The target is a DUF2511 domain-containing protein from Pseudomonas.

Target sequence: MLKEMVGTGLLLAAFALVGCSGQDEGKEVSAKDFGDDWPFTVSSVQLFCEPNPPKAFMKAPDGSFYALNASAKRFAQQRGWLEVKRVLKPSRWIEGVPADYLTISQQAIELCPQS

Starting minibinder sequence: MDEEYRRRSEEIARKHIYRPGQVGLRILFVLLMELGPRNPALAEDIKRQMRELAEEDDEDRARRIFLEALEVLYERHGREAGREILEVIERLFQ

Predicted starting complex, target first:
């Protein structure tokens, strides 16, 4: 977490100047770690959270960003975040329903300060 | 529709559906897995409701659609099914 603290101190001015979004090094998560439960059509993403309110979002390998929760969707137009539906697999269980990405959205939210 | 069912459904939506499209889908999926094997007609209706909820991108409309899904399940399957539905959901959060 002090890799974890890199984005919060004044000594981390580059991170602070870039802000909470647009960082090149979010939390990496990949299909290899999730197996058949991986919900996206891309093989890996980087997770981010912009606080106040917590806005969960992710960066795909092509550099595109996607909103992962309600707050992020409200800011998506301002931030240039796309709708996650574009990169969701179908559900393995129910025809006509997209894959469940709630666990990944929660991991992104956990990157924001809690308390 | 039973007033107790409506009240508890609205409380669930208010407390827990802060990301209606995705949390609601997870809830409906749990209902499908827990109750569907014993009631195939209920299972089919749950899947139909999941498809309707999955099509909605607007968070406020998604919350309303989730509440409507619970209402449809109660109206089509009766008080006993409604009781089981609420028990599963409330257990999921407690």

All structures, and all judgments of whether a substitution strengthens, weakens or preserves binding, are computed rather than measured.

## Step 1

The binder receives Arg26Asp, Lys47Phe, Ala54Val and Asp57Leu. Arg26, in helix 2, forms a salt bridge with target Asp100 and rests against Leu102. In helix 3, Lys47 contacts target Ile94, while Ala54 contacts Pro98 and makes a backbone hydrogen bond to Lys85. Loop residue Asp57 pairs with target Lys85, near the like-charged Glu83.

Carrying these substitutions, the binder is predicted to be severely impaired relative to the starting design, which remains the working design. No reliable complex emerges. Placing an acid opposite target Asp100 is one plausible cause.

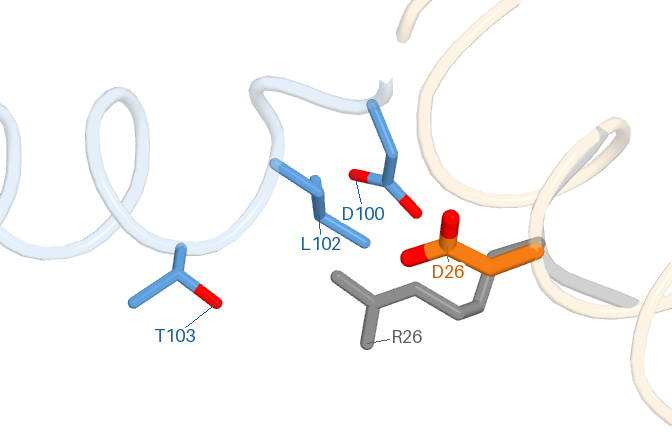
Arg26Asp, overlaid on the earlier pose, is shown with target Asp100, Leu102 and Thr103 (old side chain gray, new one orange, target residues blue). Here and below, any dashes link polar atoms that lie close in one sampled model; the discussion ignores those that don't recur across predictions.

## Step 2

Arg26Gln and Ala54Gln alter the binder's contacts with target Asp100 and Pro98. They accompany Glu55Gln, at a residue that grazes target Lys85, and Glu56Phe, at a loop residue with no lasting contact.

Once these are made, the binder is expected to grip far more loosely than the working design. Its placement becomes uncertain. Neutral glutamine cannot preserve the Arg26 salt bridge, though the other substitutions may contribute.

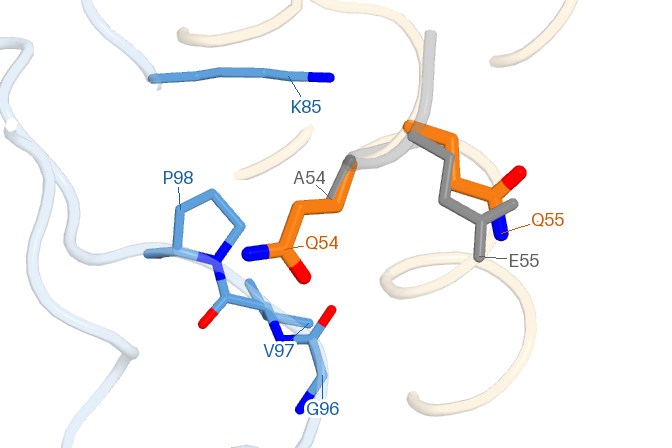
Ala54Gln and Glu55Gln are overlaid on the earlier pose near target Lys85, Gly96, Val97 and Pro98.

## Step 3

Arg26Gln recurs with Gln22Ser, Lys47Met and Glu59Asp. Binder Gln22, in helix 2, lies against target Tyr101 and Leu102. Glu59, in helix 4, touches target Ala70 and forms a salt bridge with Lys73.

The predicted grip loosens sharply, and the variant is dropped. No dependable pose remains to inspect, but the lost charge at binder position 26 is again a suspect.

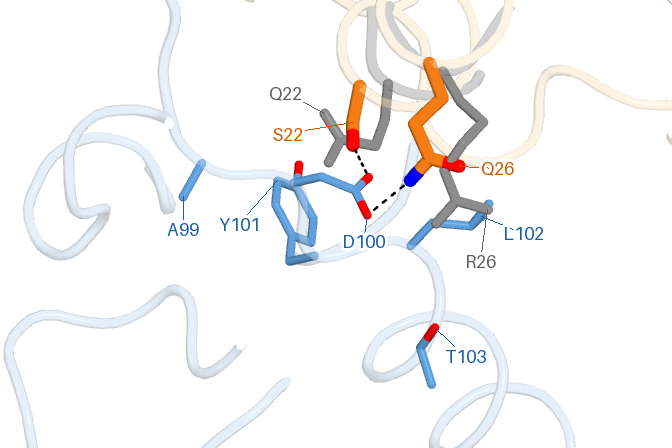
Arg26Gln and Gln22Ser appear beside target residues Ala99 to Thr103.

## Step 4

Arg26Gln now joins Arg51Pro, Glu55Phe and Glu56Gln. Binder Arg51, in helix 3, hydrogen-bonds to the backbone of target Glu95 and contacts Gly96.

With this set, predicted binding is greatly impaired, and the working design stands. The complex is not reliably modelled. Besides the missing salt bridge, proline may distort helix 3, since it lacks the backbone amide hydrogen that helices use.

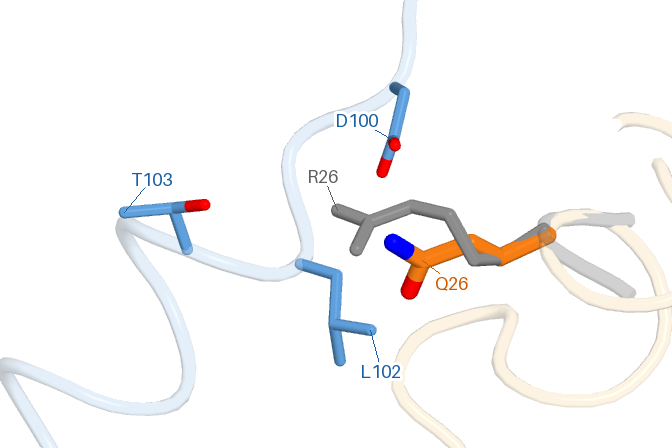
Arg26Gln is drawn with target Asp100, Leu102 and Thr103.

## Step 5

The substitutions are Gln22Gly, Leu32Ile, Met50Phe and Glu59Asp. Binder Gln22 and Glu59 face target Tyr101 and Lys73, respectively. Leu32, in helix 2, contacts target Ile94, and Met50, in helix 3, contacts Ile94 and Val97.

Once they are made, the binder is predicted to grip about as tightly as the working design, which is retained. The pose shifts. Ile32 still meets target Ile94, but Gly22 and Asp59 touch only lightly and Phe50 disengages. Binder Arg19, Val23 and Arg51 also lose contacts. New ones may compensate: binder Pro20 meets target Gln106, the Gly21 backbone hydrogen-bonds to Ser105, and Leu25 meets Pro98.

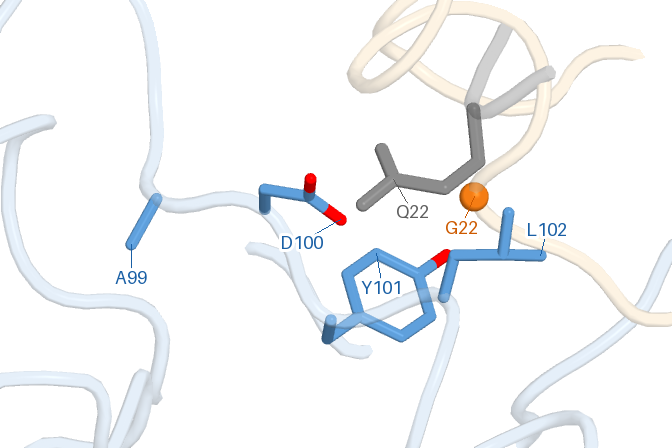
Gln22Gly is shown with target Ala99, Asp100, Tyr101 and Leu102.

## Step 6

Tyr5Phe and Glu11Arg change helix 1 residues that make no persistent target contact. Phe29Leu replaces a helix 2 ring lying against target Trp93 and Ile94, and Ala54Ser changes the residue beside target Pro98.

The modelled grip loosens drastically, so none is kept. No trustworthy pose results. Leucine may cover the target's tryptophan less well than phenylalanine, but that effect is not isolated.

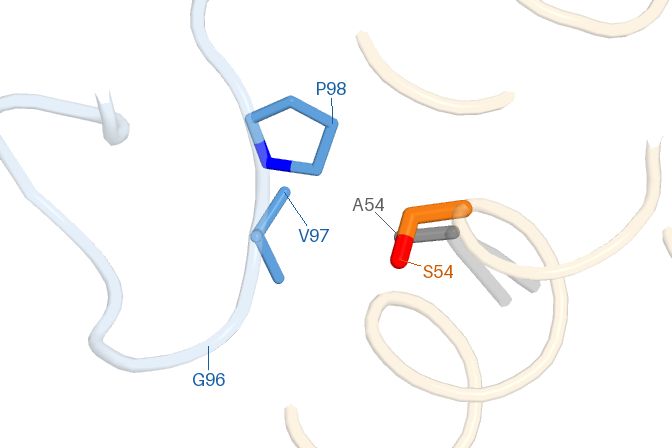
Ala54Ser is shown near target Gly96, Val97 and Pro98.

## Step 7

Arg26Glu reverses the charge facing target Asp100. Phe29Val, Leu32Ala and Lys47Trp change binder residues surrounding target Ile94.

Carrying them, the binder is predicted to bind much more weakly and is set aside. Its position is unresolved. Charge repulsion and reduced hydrophobic cover of target Ile94 could each contribute.

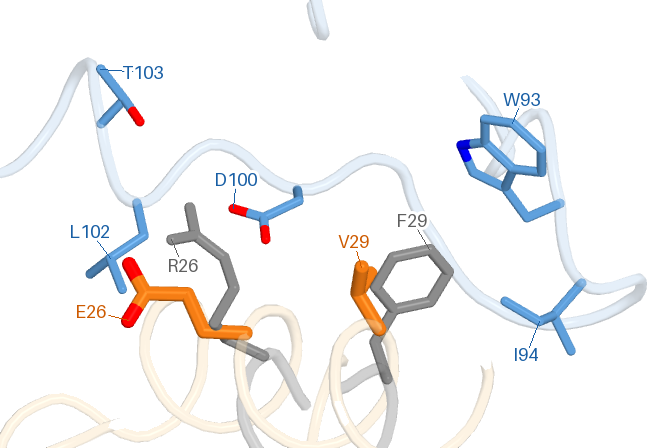
Arg26Glu and Phe29Val are overlaid on the earlier pose with target Trp93, Ile94, Asp100 and Leu102.

## Step 8

Arg19Ile, Gln22Met, Arg26Ile and Asp57Trp all introduce hydrophobic side chains. Binder Arg19, in the loop before helix 2, contacts target Asn69 and hydrogen-bonds to Ser105. The others replace partners of target Tyr101, Asp100 and Lys85.

With these in place, the expected grip is far looser than the working design's, and they are rejected. No credible complex forms in the model, perhaps because charged target groups lose their partners.

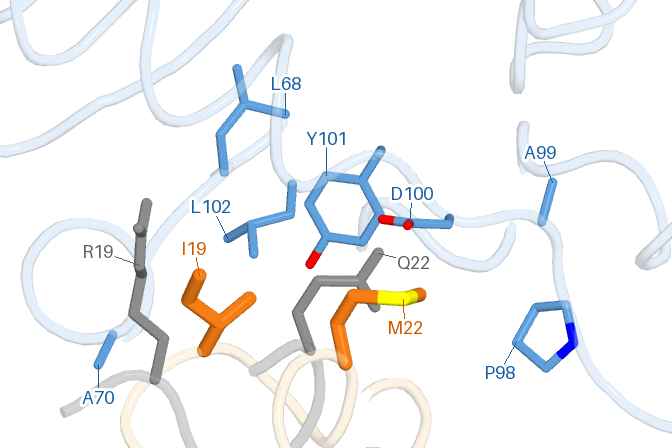
Arg19Ile and Gln22Met appear with target Leu68, Ala70, Tyr101 and Leu102.

## Step 9

Arg19Lys and Arg26Lys retain the positive charges facing target Ser105 and Asp100. Phe29Tyr and Leu32Gln add polarity to the binder surface against target Trp93 and Ile94.

The predicted grip weakens greatly, leaving the working design unchanged. The pose is undetermined. Polar groups may suit the hydrophobic patch poorly, and lysine may not reproduce arginine's geometry.

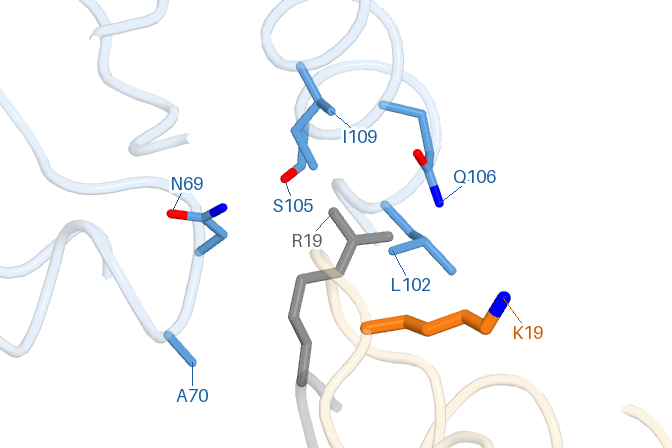
Arg19Lys is overlaid on the earlier pose near target Asn69, Leu102, Ser105 and Gln106.

## Step 10

Tyr18Leu changes a binder loop residue that brushes target Ala70 and Gln106. Gln22Trp, Met50Val and Asp57Trp replace partners of target Tyr101, Ile94 and Lys85.

This variant is predicted to be heavily impaired and is not adopted. It has no convincing placement, although binder Arg26 and Phe29 remain. Crowding by the tryptophans or loss of the Asp57 salt bridge may be responsible.

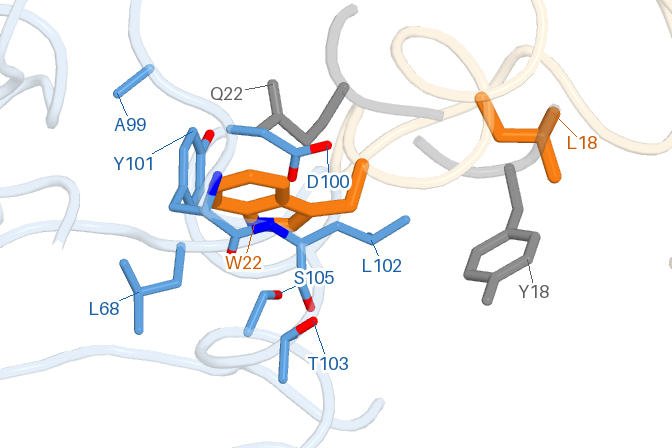
Gln22Trp and Tyr18Leu are overlaid on the earlier pose with target Leu68, Tyr101, Leu102 and Ser105.

## Step 11

Arg19Gln is made alone, replacing the binder side chain that touches target Asn69 and hydrogen-bonds to Ser105.

Once it is made, the binder is predicted to grip more tightly, and this becomes the working design. Gln19 keeps the contact with target Asn69 but not the bond to Ser105, so its own contacts do not explain the gain. The shorter, neutral side chain may let its neighbours settle: binder Tyr18, Gln22 and Arg26 now hydrogen-bond to target Gln106, Tyr101 and Thr103, respectively.

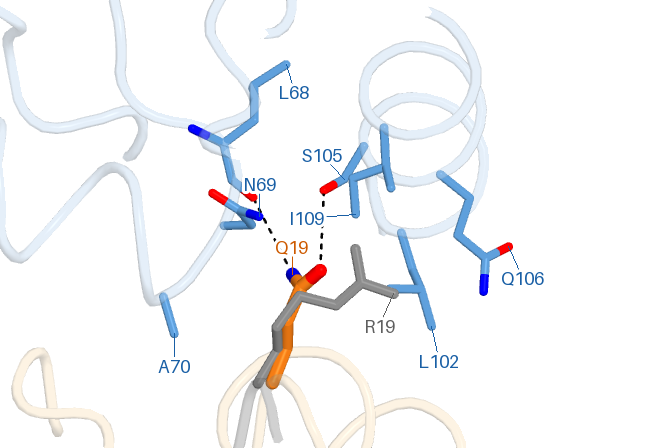
Arg19Gln is shown with target Leu68, Asn69, Leu102 and Ser105.

## Step 12

Gln22Ala and Arg26Trp replace the binder's hydrogen-bonding partners of target Tyr101 and Thr103. Lys47Arg and Ala54His alter its contacts with target Ile94 and Pro98.

The computed grip loosens severely, and the working design is kept. No reliable pose is found. Tryptophan offers bulk but no countercharge for target Asp100, which may account for part of the loss.

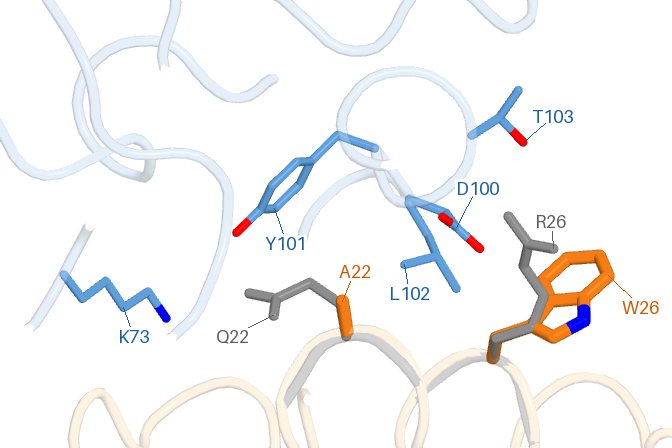
Arg26Trp and Gln22Ala are overlaid on the earlier pose beside target Asp100, Tyr101, Leu102 and Thr103.

## Step 13

Met33Arg changes a helix 2 residue that makes no sustained contact with the target.

Carrying Met33Arg, the binder is essentially unchanged in predicted binding, and the working design stays. Arg33 also remains clear of the target, which probably explains the indifference.

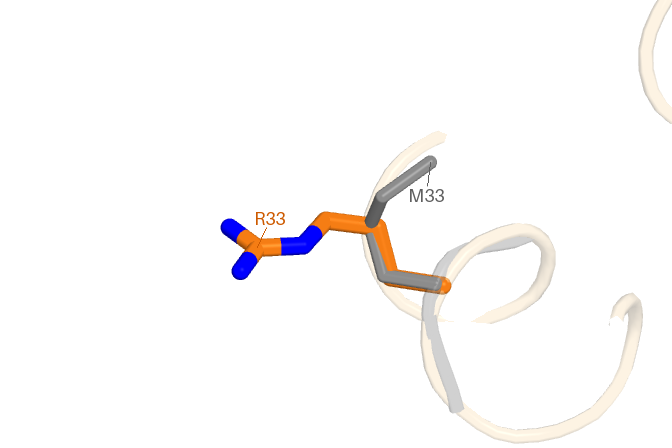
Met33Arg is shown with no target residue close enough to draw.

## Step 14

Gln19Asn, Arg26Asn, Ala54Asn and Asp57Asn put asparagine at binder positions contacting target Asn69, Asp100, Pro98 and Lys85, respectively.

Once these are made, the binder is expected to hold far more loosely and is discarded. Its pose cannot be assigned. Neutral amides cannot sustain the salt bridges to target Asp100 and Lys85, a likely contributor.

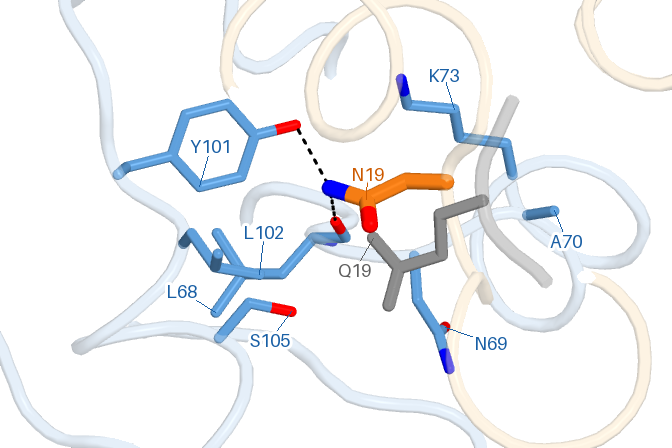
Gln19Asn is drawn near target Leu68, Asn69, Leu102 and Ser105.

## Step 15

Tyr18Leu replaces the binder's hydrogen-bonding partner of target Gln106. Phe29Trp and Leu32Ile reshape the surface against target Trp93 and Ile94, and Asp57Arg reverses the charge facing target Lys85.

The predicted grip slackens greatly, and nothing is carried forward. The model gives no dependable complex. Since Leu32Ile is tolerated in step 5, suspicion falls more on the other substitutions, including the larger ring and the reversed charge.

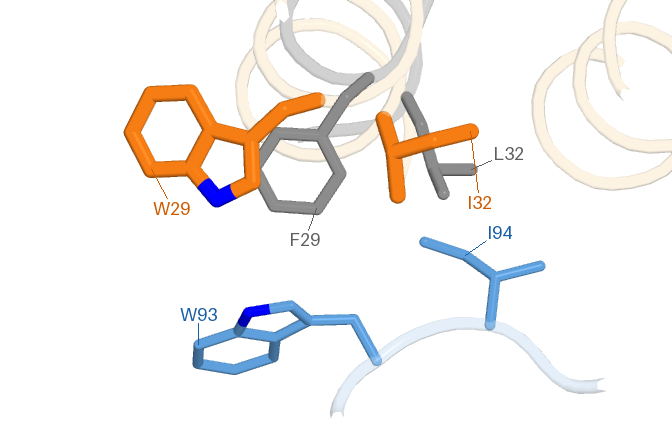
Phe29Trp and Leu32Ile are overlaid on the earlier pose against target Trp93 and Ile94.

## Step 16

Arg26Lys is made alone. Binder Arg26 pairs with target Asp100, lies against Leu102 and hydrogen-bonds to Thr103.

Carrying Arg26Lys, the binder is impaired in predicted binding, so arginine stays. Lys26 makes only glancing contact with target Asp100 and loses the other interactions. Positive charge alone appears insufficient: arginine's longer reach and flat guanidinium group probably let it engage several neighbours at once. This fits the predicted losses in every other variant replacing Arg26.

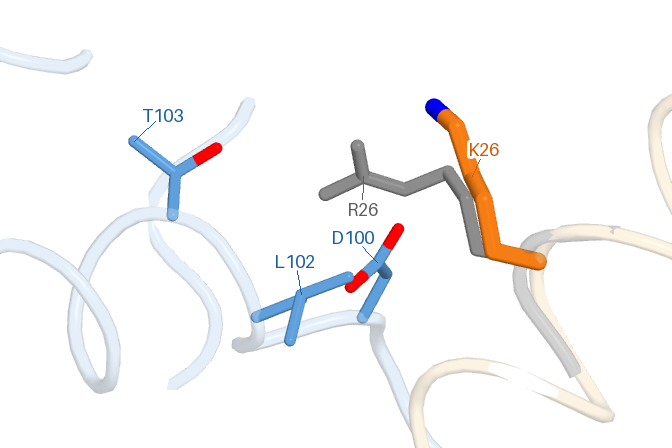
Arg26Lys is shown with target Asp100, Leu102 and Thr103.

## Step 17

Tyr18Phe removes the hydroxyl from the binder residue that hydrogen-bonds to target Gln106.

Once it is made, the binder is predicted to grip about as tightly as the working design, which is retained. Phe18 only skims target Gln106, suggesting that the hydrogen bond contributes little.

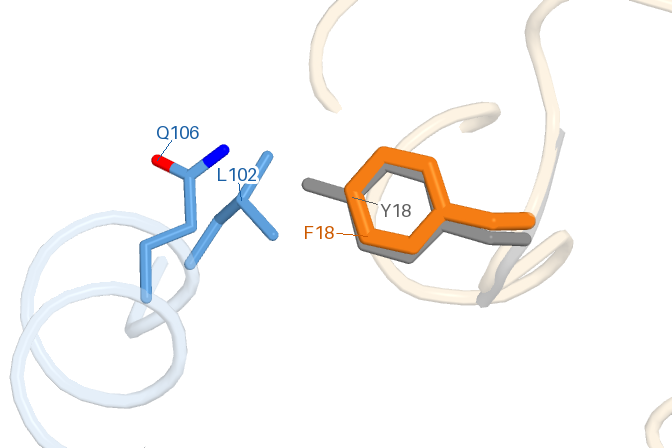
Tyr18Phe is shown near target Leu102 and Gln106.

## Step 18

Tyr18Phe and Met33Arg are combined with Gly21Lys and Val23Ile, both in helix 2. Binder Tyr18 bonds to target Gln106 and Val23 contacts target Leu102, while Gly21 and Met33 have no regular partner.

The predicted grip tightens, and all four substitutions enter the working design. Phe18 makes a backbone-to-backbone hydrogen bond with target Ala70, Ile23 keeps the Leu102 contact, and binder Glu59 now also lies against target Lys73. Lys21 and Arg33 do not engage the target. Isoleucine may fit more snugly, and replacing glycine may steady the helix. Tyr18Phe and Met33Arg are each neutral alone, but no individual substitution can be credited.

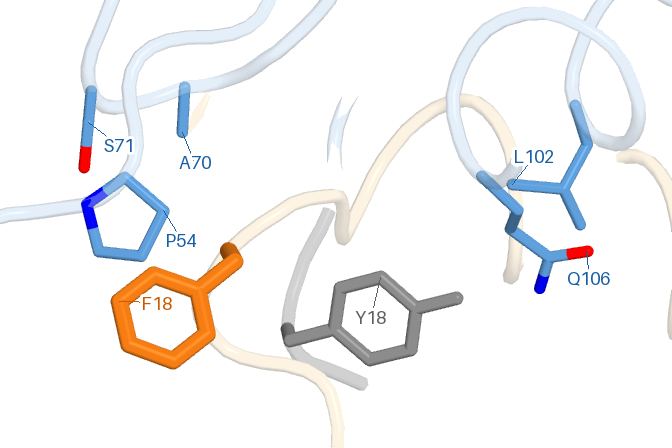
Tyr18Phe appears with target Pro54, Ala70, Ser71, Leu102 and Gln106.

## Step 19

Arg51Gln changes the binder residue that hydrogen-bonds to the backbone of target Glu95 and contacts Gly96.

Carrying Arg51Gln, the binder is about unchanged in predicted binding, and the substitution is not kept. Gln51 preserves the hydrogen bond but loses the Gly96 contact, while binder Ala54 gains one with target Val97. A neutral polar side chain apparently serves this backbone partner as well as a charged one.

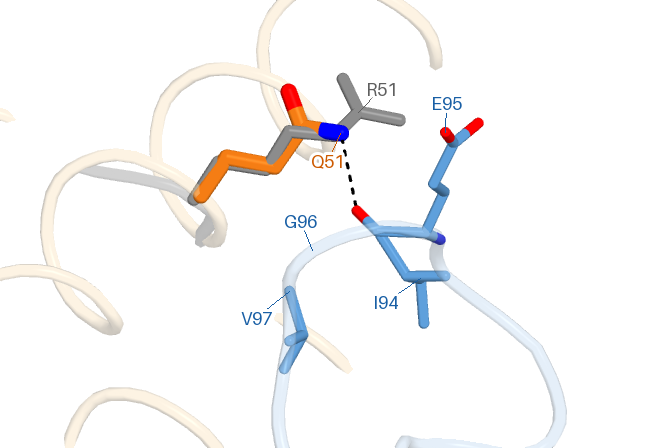
Arg51Gln is shown beside target Ile94, Glu95, Gly96 and Val97.

## What the target favors

The best design is that of step 18, carrying Tyr18Phe, Arg19Gln, Gly21Lys, Val23Ile and Met33Arg. It is predicted to bind far better than the starting design, with a confidently modelled interface.

Final sequence: MDEEYRRRSEEIARKHIFQPKQIGLRILFVLLRELGPRNPALAEDIKRQMRELAEEDDEDRARRIFLEALEVLYERHGREAGREILEVIERLFQ

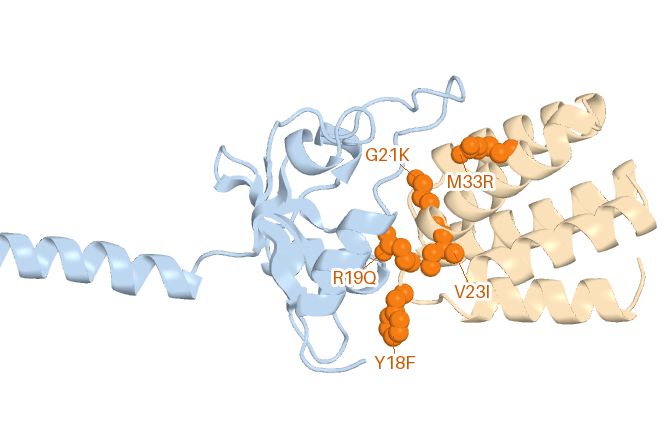
The final complex is shown with the target pale blue, the binder pale orange and side chains that differ from the start as orange spheres.

The predictions most clearly favor arginine at binder position 26, engaging target Asp100, Leu102 and Thr103. Even lysine falls short. At position 19 they favor glutamine over arginine; in the final design it hydrogen-bonds to the backbone of target Leu68 and contacts Asn69 and Leu102. Binder Gln22 and Ile23 also cover target Leu102, and the Phe18 backbone bonds to target Ala70.

Target Trp93, Ile94 and Val97 form a hydrophobic patch, met by binder Phe29, Leu32, Met50 and Lys47. Binder Asp57 and Glu59 supply acidic partners for target Lys85 and Lys73, though Glu59Asp is tolerated in one shifted pose. Position 51 accepts arginine or glutamine as a partner for the target backbone, and position 33 accepts methionine or arginine.

The predictions argue against replacing binder Arg26 and, less firmly, against altering Phe29, Lys47, Ala54 or Asp57. Every variant changing one of those four fares far worse, but always alongside other substitutions, so their individual importance remains uncertain.